Fitting a nanobody to a FeoA-like domain

A surface that mixes charged side chains, exposed backbone and small nonpolar patches poses a chemical problem: a binder must cover the nonpolar parts while replacing the hydrogen bonds that the polar parts make with water. Here that surface belongs to a bacterial ferrous iron transporter FeoA-like domain-containing protein, and the binder is a nanobody. The structures and all effects on binding are computed predictions, not measurements.

Target sequence: MSLFEGEKGNCYEVKGLYVEEGITRRLQALGLNDGTVITVLNRKKNGALIIRVRGTRLAIGKHISQGIEVEEKSNEK

Starting nanobody: EVQLVESGGGLVQPGGSLRLSCAASGRTDSLKVMAWFRQAPGQEREFVAGIILSDSRLLYADSVRGRFTNSRDNSKNTLYLQMNSLRAEDTAVYYCAAIPKSRRGATLAPSDFDYWGQGTLVTVSS

The two are predicted to dock like this:
């Protein structure tokens, strides 16, 4: 599934990044690597997601979150 | 155990159109991403267009957005690339490539694609 489909309050594990190379490098530098756990904190009206990665809050636009492959984790943080 | 075969390359004038095909065979149900790459002489392979097979979501490099269109024949596991408004800089060998579902941590980097076709040459010249 893509991160864009993620629901508020749920946790997801990163499985792949299918975005442009420059964006891929930036996401990896921010900690979005294989196996990284993301918590979806909120969704804005324009489709942007507010997520938490290793204690840091990030805003991710729709076009980027649609390119992040994730797997839902059954346990919440 | 997946085989990819490209076809449809050729010589075309600037502003012209060409349609590439990539026929996938074998264990194609084991794939999660299919994509087109291209390589001009002296350059590295670059991502052109792709599809995430689970939700049919289309991906395009900025250099081809609006000119190239991916589509898929659901019945034959064939990926098409319709190339319109071709330019001299589109001249390259075009490769079909795929990522298996078993691959972890994949990106759109060429090194993350396990399966590759032999390539088909597209020449845009007046």
């Amino acid at each position: 599934m893509s991160l864009f489909e993620g629901e508020k309050g749920n946790c997801y594990e990163v499985k792949g990044l299918y975005v442009e190379e420059g964006i891929t490098r930036r996401l990896q530098a921010l900690g979005l690597n294989d196996g990284t756990v993301i918590t979806v904190l909120n969704r804005k009206k324009n489709g942007a997601l507010i997520i938490r990665v290793r204690g840091t809050r990030l805003a991710i636009g729709k076009h980027i979150s649609q390119g992040i492959e994730v797997e839902e984790k059954s346990n919440e943080k | 155990e997946v085989q990819l075969v490209e076809s449809g390359g050729g010589l075309v004038q600037p502003g012209g159109s060409l349609r590439l095909s990539c026929a996938a065979s074998g264990r194609t149900d084991s794939l999660k991403v299919m994509a087109w790459f291209r390589q001009a002489p002296g350059q590295e392979r670059e991502f052109v267009a792709g599809i995430i097979l689970s939700d049919s979501r289309l991906l395009y490099a900025d250099s081809v957005r609006g000119r190239f269109t991916n589509s898929r024949d659901n019945s034959k596991n064939t990926l098409y690339l319709q190339m319109n408004s071709l330019r001299a800089e589109d001249t390259a060998v075009y490769y079909c490539a795929a990522i298996p579902k078993s691959r972890r941590g994949a990106t759109l980097a060429p090194s993350d694609f396990d399966y590759w076709g032999q390539g088909t040459l597209v020449t845009v010249s007046s």

Numbering is sequential along each chain, with no antibody scheme applied. At the start, the binder's Lys32 and Val33 (CDR1), Ile52 (CDR2), and Ala106 and Leu108 (CDR3) surround target Tyr18. Binder Lys32 also forms a salt bridge with target Glu69, while the CDR3 backbone hydrogen-bonds to the backbone of target Lys15 and Leu17. Each round changes the running best, initially this design, and is compared with it.

Round 1 makes R104K + G105T in CDR3. Arg104 grazes target Lys15 and Asp34, and Gly105 shares a backbone hydrogen bond with that lysine. The pair is predicted to be deleterious. Thr105 hydrogen-bonds to target Asp34 and the Val14 backbone, but binder Lys32 loses its salt bridge, which may outweigh these gains.

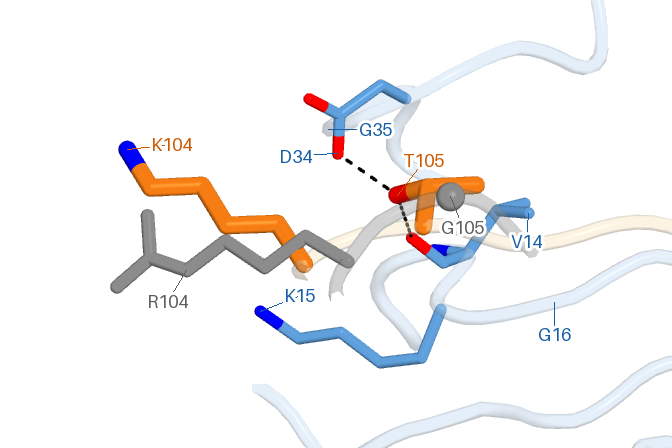
R104K + G105T near target Val14, Lys15, Gly16 and Asp34, with old side chains gray, new ones orange and target residues blue. Each close-up shows one of several predicted models, with close polar atoms joined by dashes; the text follows the consensus of the predictions, so the two can differ.

Round 2 makes R104K alone, replacing the same lightly engaged arginine. Again the modelled interface deteriorates. Lys104 only brushes target Asp34, and the Lys32 salt bridge disappears, though the local contacts do not explain why. The threonine therefore cannot simply be blamed for round 1.

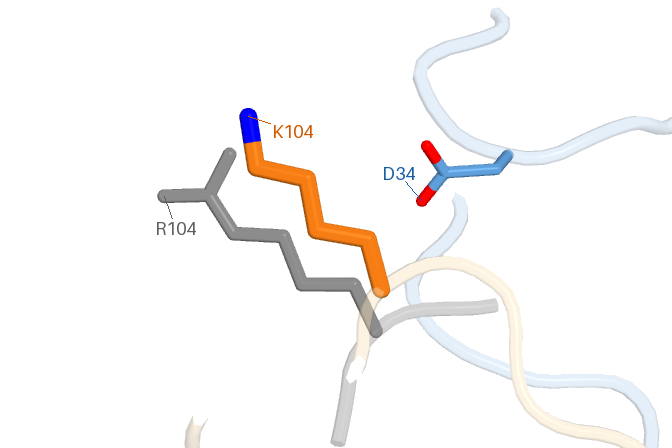
R104K beside target Asp34.

Round 3 makes V33Y + I52R, replacing two aliphatic residues that rest on target Tyr18. The calculation favors the pair, and it enters the running best. Tyr33 keeps the ring contact, while Arg52 takes over target Glu69 from binder Lys32 and hydrogen-bonds to the target Gln66 backbone. Binder Arg57 now bonds to target His63 and the Tyr18 backbone. A broader aromatic contact and a richer polar network could both contribute.

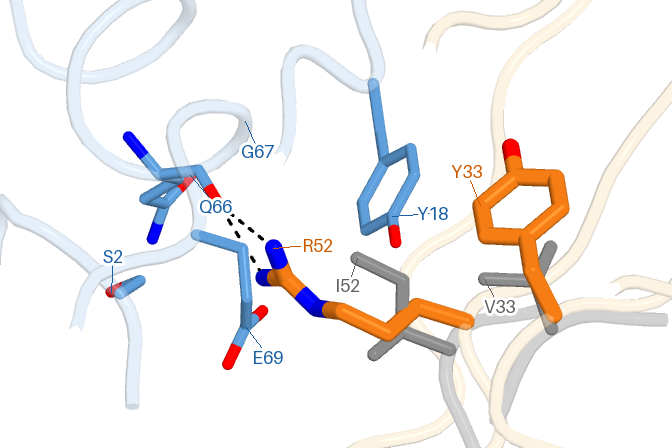
V33Y + I52R among target Tyr18, Gln66 and Glu69.

Round 4 makes Y33L, exchanging the ring that lies against target Tyr18 for a branched chain. The change is predicted to be strongly deleterious. Leucine still touches Tyr18, but binder Arg52 loses its polar contacts and Arg57 its bond to the Tyr18 backbone. Tyr33 apparently helps position its neighbors, a role that hydrophobicity alone does not fill.

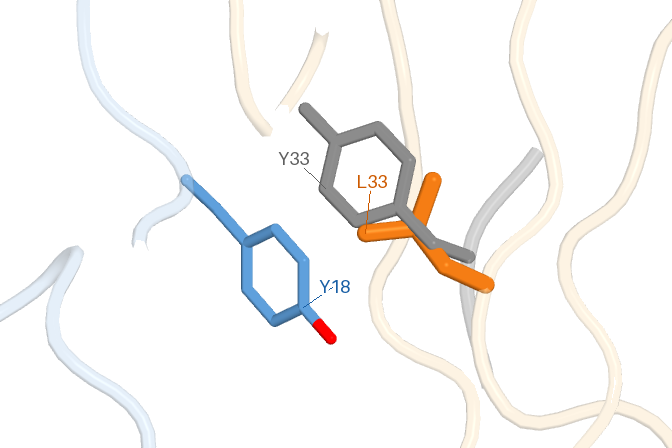
Y33L against target Tyr18.

Round 5 makes K32R + L59P. Lys32 now only skims target Tyr18, and Leu59 in CDR2 lies on target Val19 and Glu20. The pair is heavily disfavored by the calculation, which finds no reliable binding arrangement. Proline lacks an amide hydrogen and may distort the binder's strand, although its effect is not isolated.

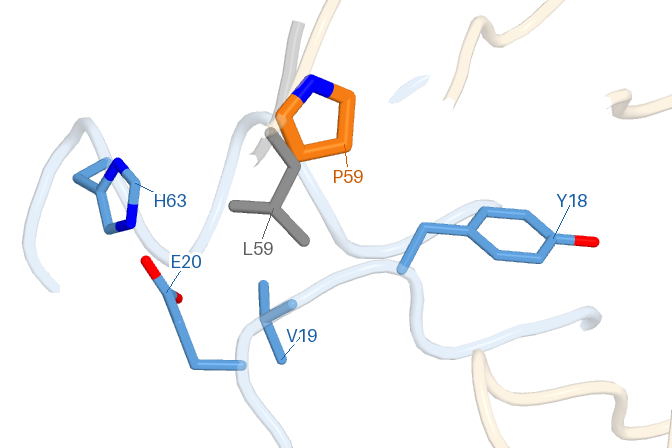
L59P near target Tyr18, Val19, Glu20 and His63.

Round 6 makes L59V + L108I. The first leucine covers target Val19 and Glu20, the second target Tyr18. The modelled interface deteriorates. Val59 retains only Glu20, whereas Ile108 touches all three. More contacts need not mean a better fit, and branching close to the backbone may suit these positions poorly.

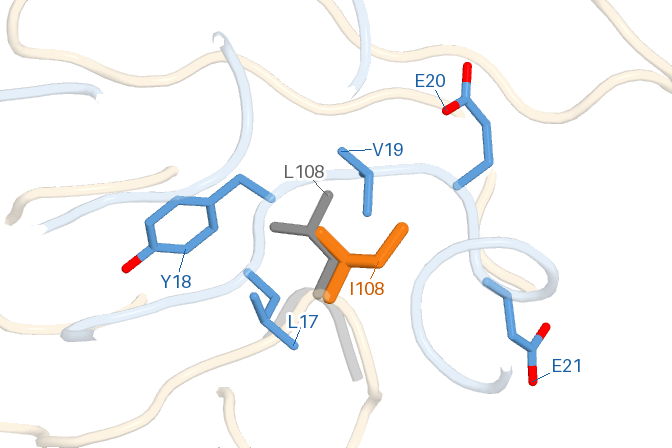
L108I beside target Tyr18, Val19 and Glu20.

Round 7 makes R57T + L59V. Arg57 hydrogen-bonds to target Tyr18 and His63 and leans on Gln66, while Leu59 covers target Val19 and Glu20. A large deterioration is predicted. Both replacements make only glancing contact, and binder Arg52 loses its salt bridge. The shorter side chains probably cannot span the gap.

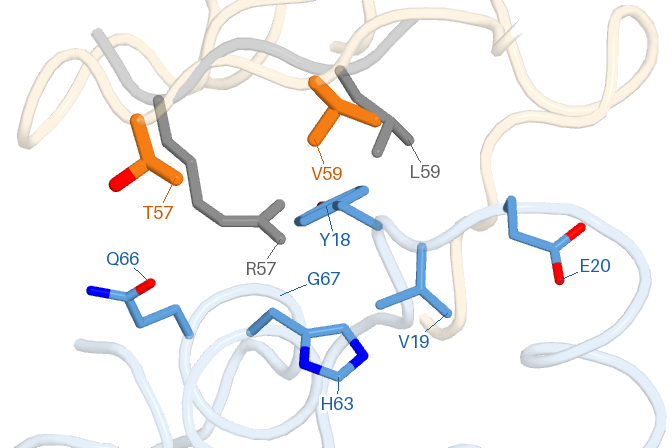
R57T + L59V facing target Tyr18, Val19, Glu20, His63 and Gln66.

Round 8 makes R52H + G105E. Arg52 engages target Gln66 and Glu69, and Gly105 bonds to the target Lys15 backbone. The calculation strongly disfavors the pair. His52 settles on target Tyr18, binder Arg57 loses its hydrogen bonds, and Glu105 presses against target Asp34. Repulsion between the two carboxylates is a plausible part of the cost.

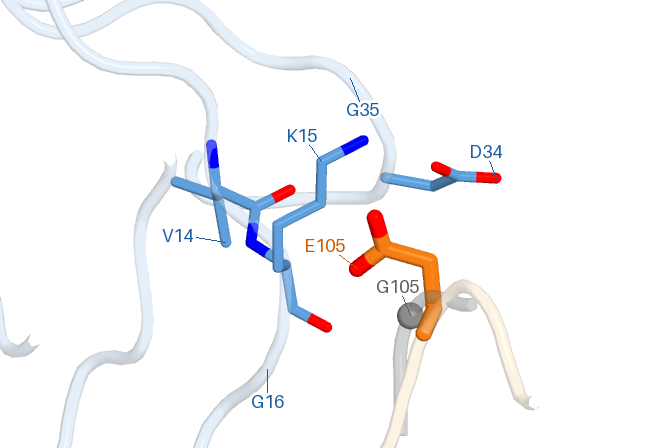
G105E near target Lys15, Gly16 and Asp34.

Round 9 makes S54R at a CDR2 serine with no consistent target contact. This change is predicted to be beneficial and joins the running best. Arg54 lies against target Met1 and forms a salt bridge with Glu69. Its length and charge probably let an idle position reach an acidic partner without displacing existing contacts.

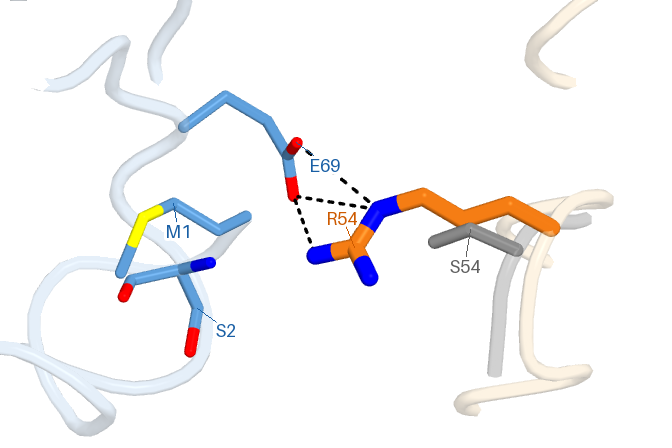
S54R near target Met1, Ser2 and Glu69.

Round 10 repeats L59V + L108I with Arg54 present; the leucines still cover target Val19 and Glu20, and Tyr18, respectively. Once more the pair is disfavored by the calculation. Val59 keeps both partners and Ile108 adds target Glu20, though binder Arg52 slips off Tyr18. These small shifts offer no clear explanation.

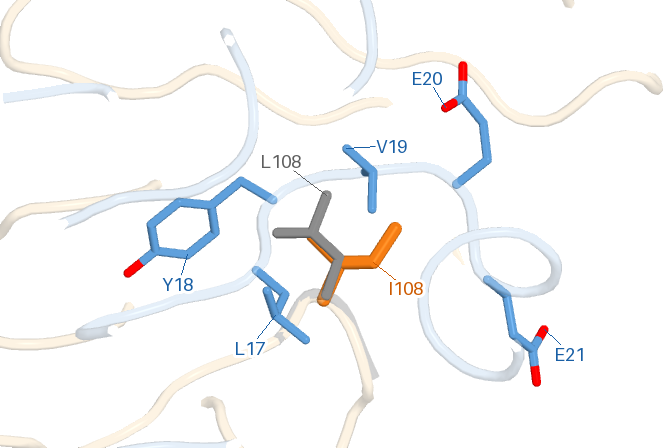
L108I alongside target Tyr18, Val19 and Glu20.

Round 11 makes L59I + L108R, replacing the same leucines over target Tyr18, Val19 and Glu20. The modelled interface deteriorates sharply. Ile59 moves to Tyr18 and Arg108 to target Glu21, without forming a salt bridge there, while binder Arg57 and Thr107 lose contacts. A charged side chain may be a poor substitute for the nonpolar cover on the ring.

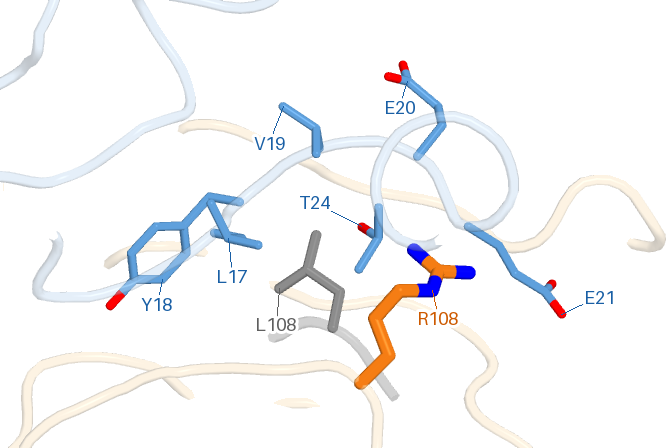
L108R near target Tyr18, Glu20, Glu21 and Thr24.

Round 12 makes Y33V + R54D. Tyr33 contacts target Tyr18, and Arg54 contacts target Met1 and Glu69. The combination is predicted to be highly deleterious. Val33 still meets the ring, but Asp54 scarcely reaches Met1, and binder Arg52 also loses Glu69. The smaller residue at 33 and an acid near a target acid are both likely liabilities.

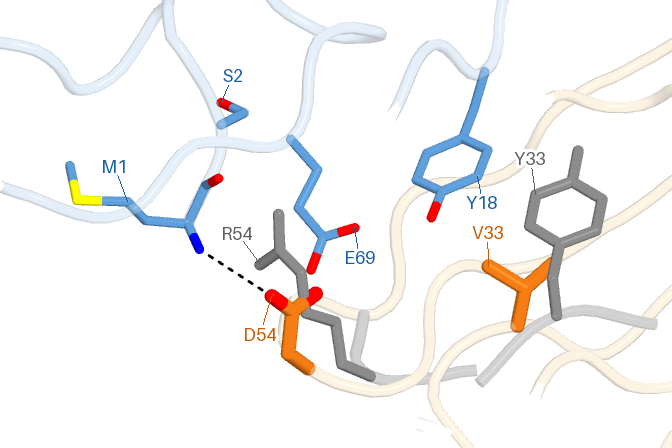
Y33V + R54D near target Met1, Tyr18 and Glu69.

Round 13 makes K32R + G105F. Lys32 grazes target Tyr18, and Gly105 offers only its backbone bond to target Lys15. The modelled interface improves, and both changes pass into the running best. Arg32 rests on Tyr18, Phe105 spreads across target Val14 through Leu17, Asn33 and Asp34, and binder Ala106 takes up the Lys15 bond. The ring plausibly covers surface that glycine leaves open, but the two contributions are not separated.

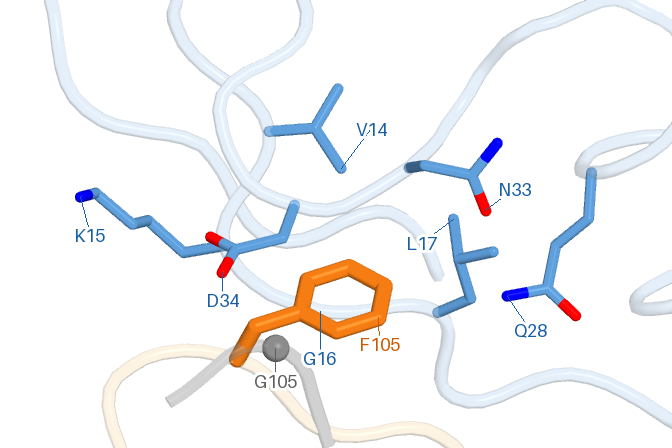
G105F against target Val14 through Leu17, Asn33 and Asp34.

Round 14 makes Y33Q + L59R, replacing the contacts with target Tyr18 and with target Val19 and Glu20, respectively. The calculation disfavors this pair. Gln33 stays on the ring, and Arg59 bonds to the backbone of target Tyr18 and His63, displacing binder Arg57. The new arginine seems merely to take over existing bonds while the leucine's packing is lost.

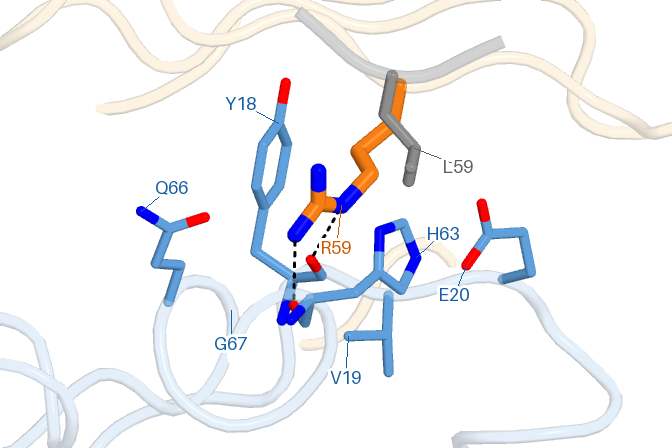
L59R near target Tyr18, Val19, Glu20 and His63.

Round 15 makes R32N + T107P. Arg32 lies on target Tyr18, and Thr107 on target Leu17 and Thr24. The predicted effect is severely deleterious, with no dependable placement of the binder. Proline may bend CDR3 next to its backbone bonds with the target, though the shorter residue at 32 could also matter.

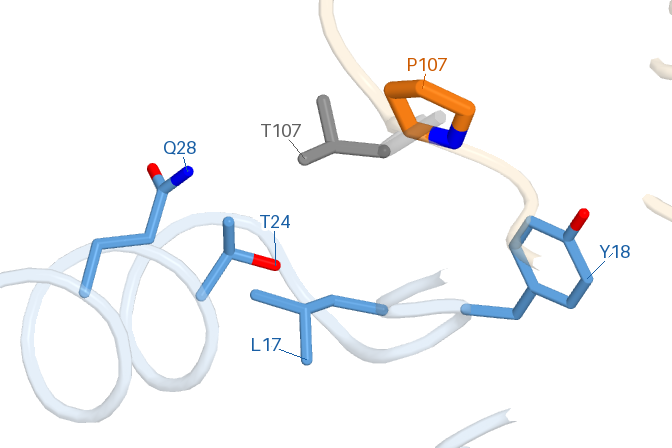
T107P, overlaid on the earlier design's pose, near target Leu17, Tyr18, Thr24 and Gln28.

Round 16 makes R52I, removing an arginine that touches target Tyr18, Gln66 and Glu69. The change is predicted to be neutral, and the running best keeps Arg52. Ile52 contacts only Tyr18, and binder Arg54 loses Glu69, but binder Arg32 picks up that salt bridge and bonds to target Lys15 and Tyr18. This apparent compensation shows how a well-connected residue can be replaceable.

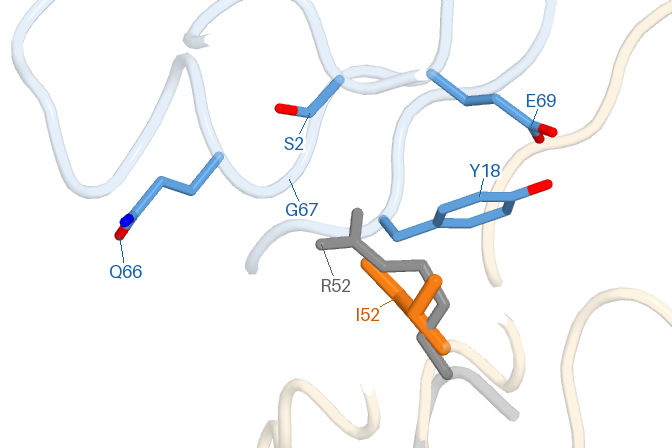
R52I among target Tyr18, Gln66 and Glu69.

Round 17 makes R57H + L108W. Arg57 engages target Tyr18, His63 and Gln66, and Leu108 sits on Tyr18. The modelled interface deteriorates greatly. His57 only grazes Gln66, and although Trp108 keeps the ring contact, binder Arg32 loses it. Histidine, like threonine, probably lacks the necessary reach, and tryptophan may crowd the site.

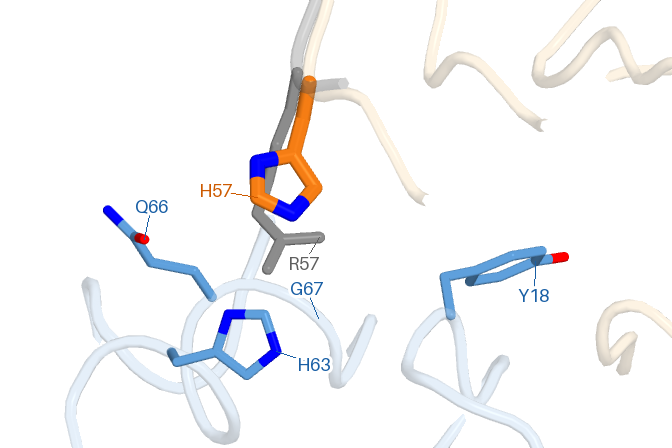
R57H facing target Tyr18, His63 and Gln66.

Round 18 makes F105Y + A106I. Phe105 covers the patch between target Val14 and Asp34, and Ala106 bonds to the backbone of target Lys15 and Leu17. The calculation is strongly against the pair. Tyr105 hydrogen-bonds to target Gln28 and the Leu32 backbone, and Ile106 keeps its backbone bonds while touching target Tyr18. However, binder positions 105 and 107 both lose Leu17, suggesting that the extra bulk unseats the loop.

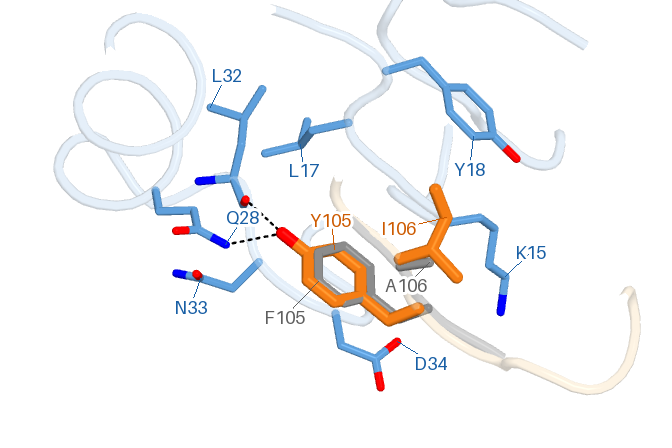
F105Y + A106I near target Leu17, Tyr18, Gln28 and Leu32.

The best design overall comes from round 13 and carries K32R + V33Y + I52R + S54R + G105F. Its interface is modelled with confidence and is predicted to be far better than the starting one.

Final nanobody: EVQLVESGGGLVQPGGSLRLSCAASGRTDSLRYMAWFRQAPGQEREFVAGIRLRDSRLLYADSVRGRFTNSRDNSKNTLYLQMNSLRAEDTAVYYCAAIPKSRRFATLAPSDFDYWGQGTLVTVSS

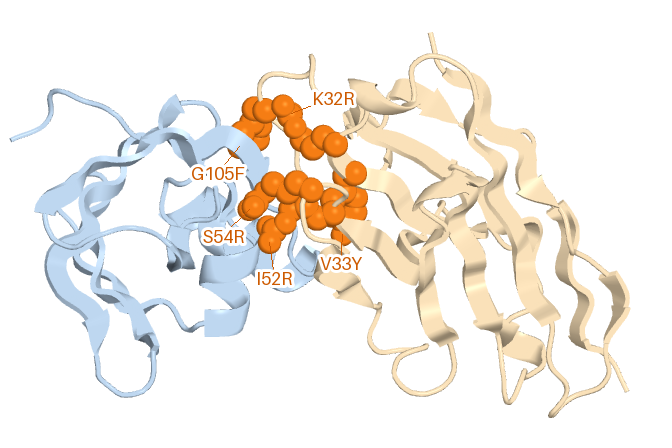
The final complex, with the target pale blue, the binder pale orange and side chains that differ from the start as orange spheres.

The predictions favor a binder that encloses target Tyr18, using an aromatic Tyr33 supported by Arg32 and Leu108, with Leu59 over the adjacent target Val19 and Glu20. Target Glu69 calls for long, positively charged partners: Arg54 helps, while Arg52 is replaceable when Arg32 can step in. Binder Arg57 supplies the reach to target His63 and the Tyr18 backbone. In CDR3, the favored arrangement keeps Arg104, lays Phe105 over the patch around target Leu17, and uses a small Ala106 to pair with the target backbone.

The predictions argue against aliphatic replacements for Tyr33, shorter residues at 57, substitutes for the two leucines, acids near target Asp34 or Glu69, and prolines at 59 or 107. Most of these warnings come from paired changes, so they apply more firmly to the combinations than to any single residue.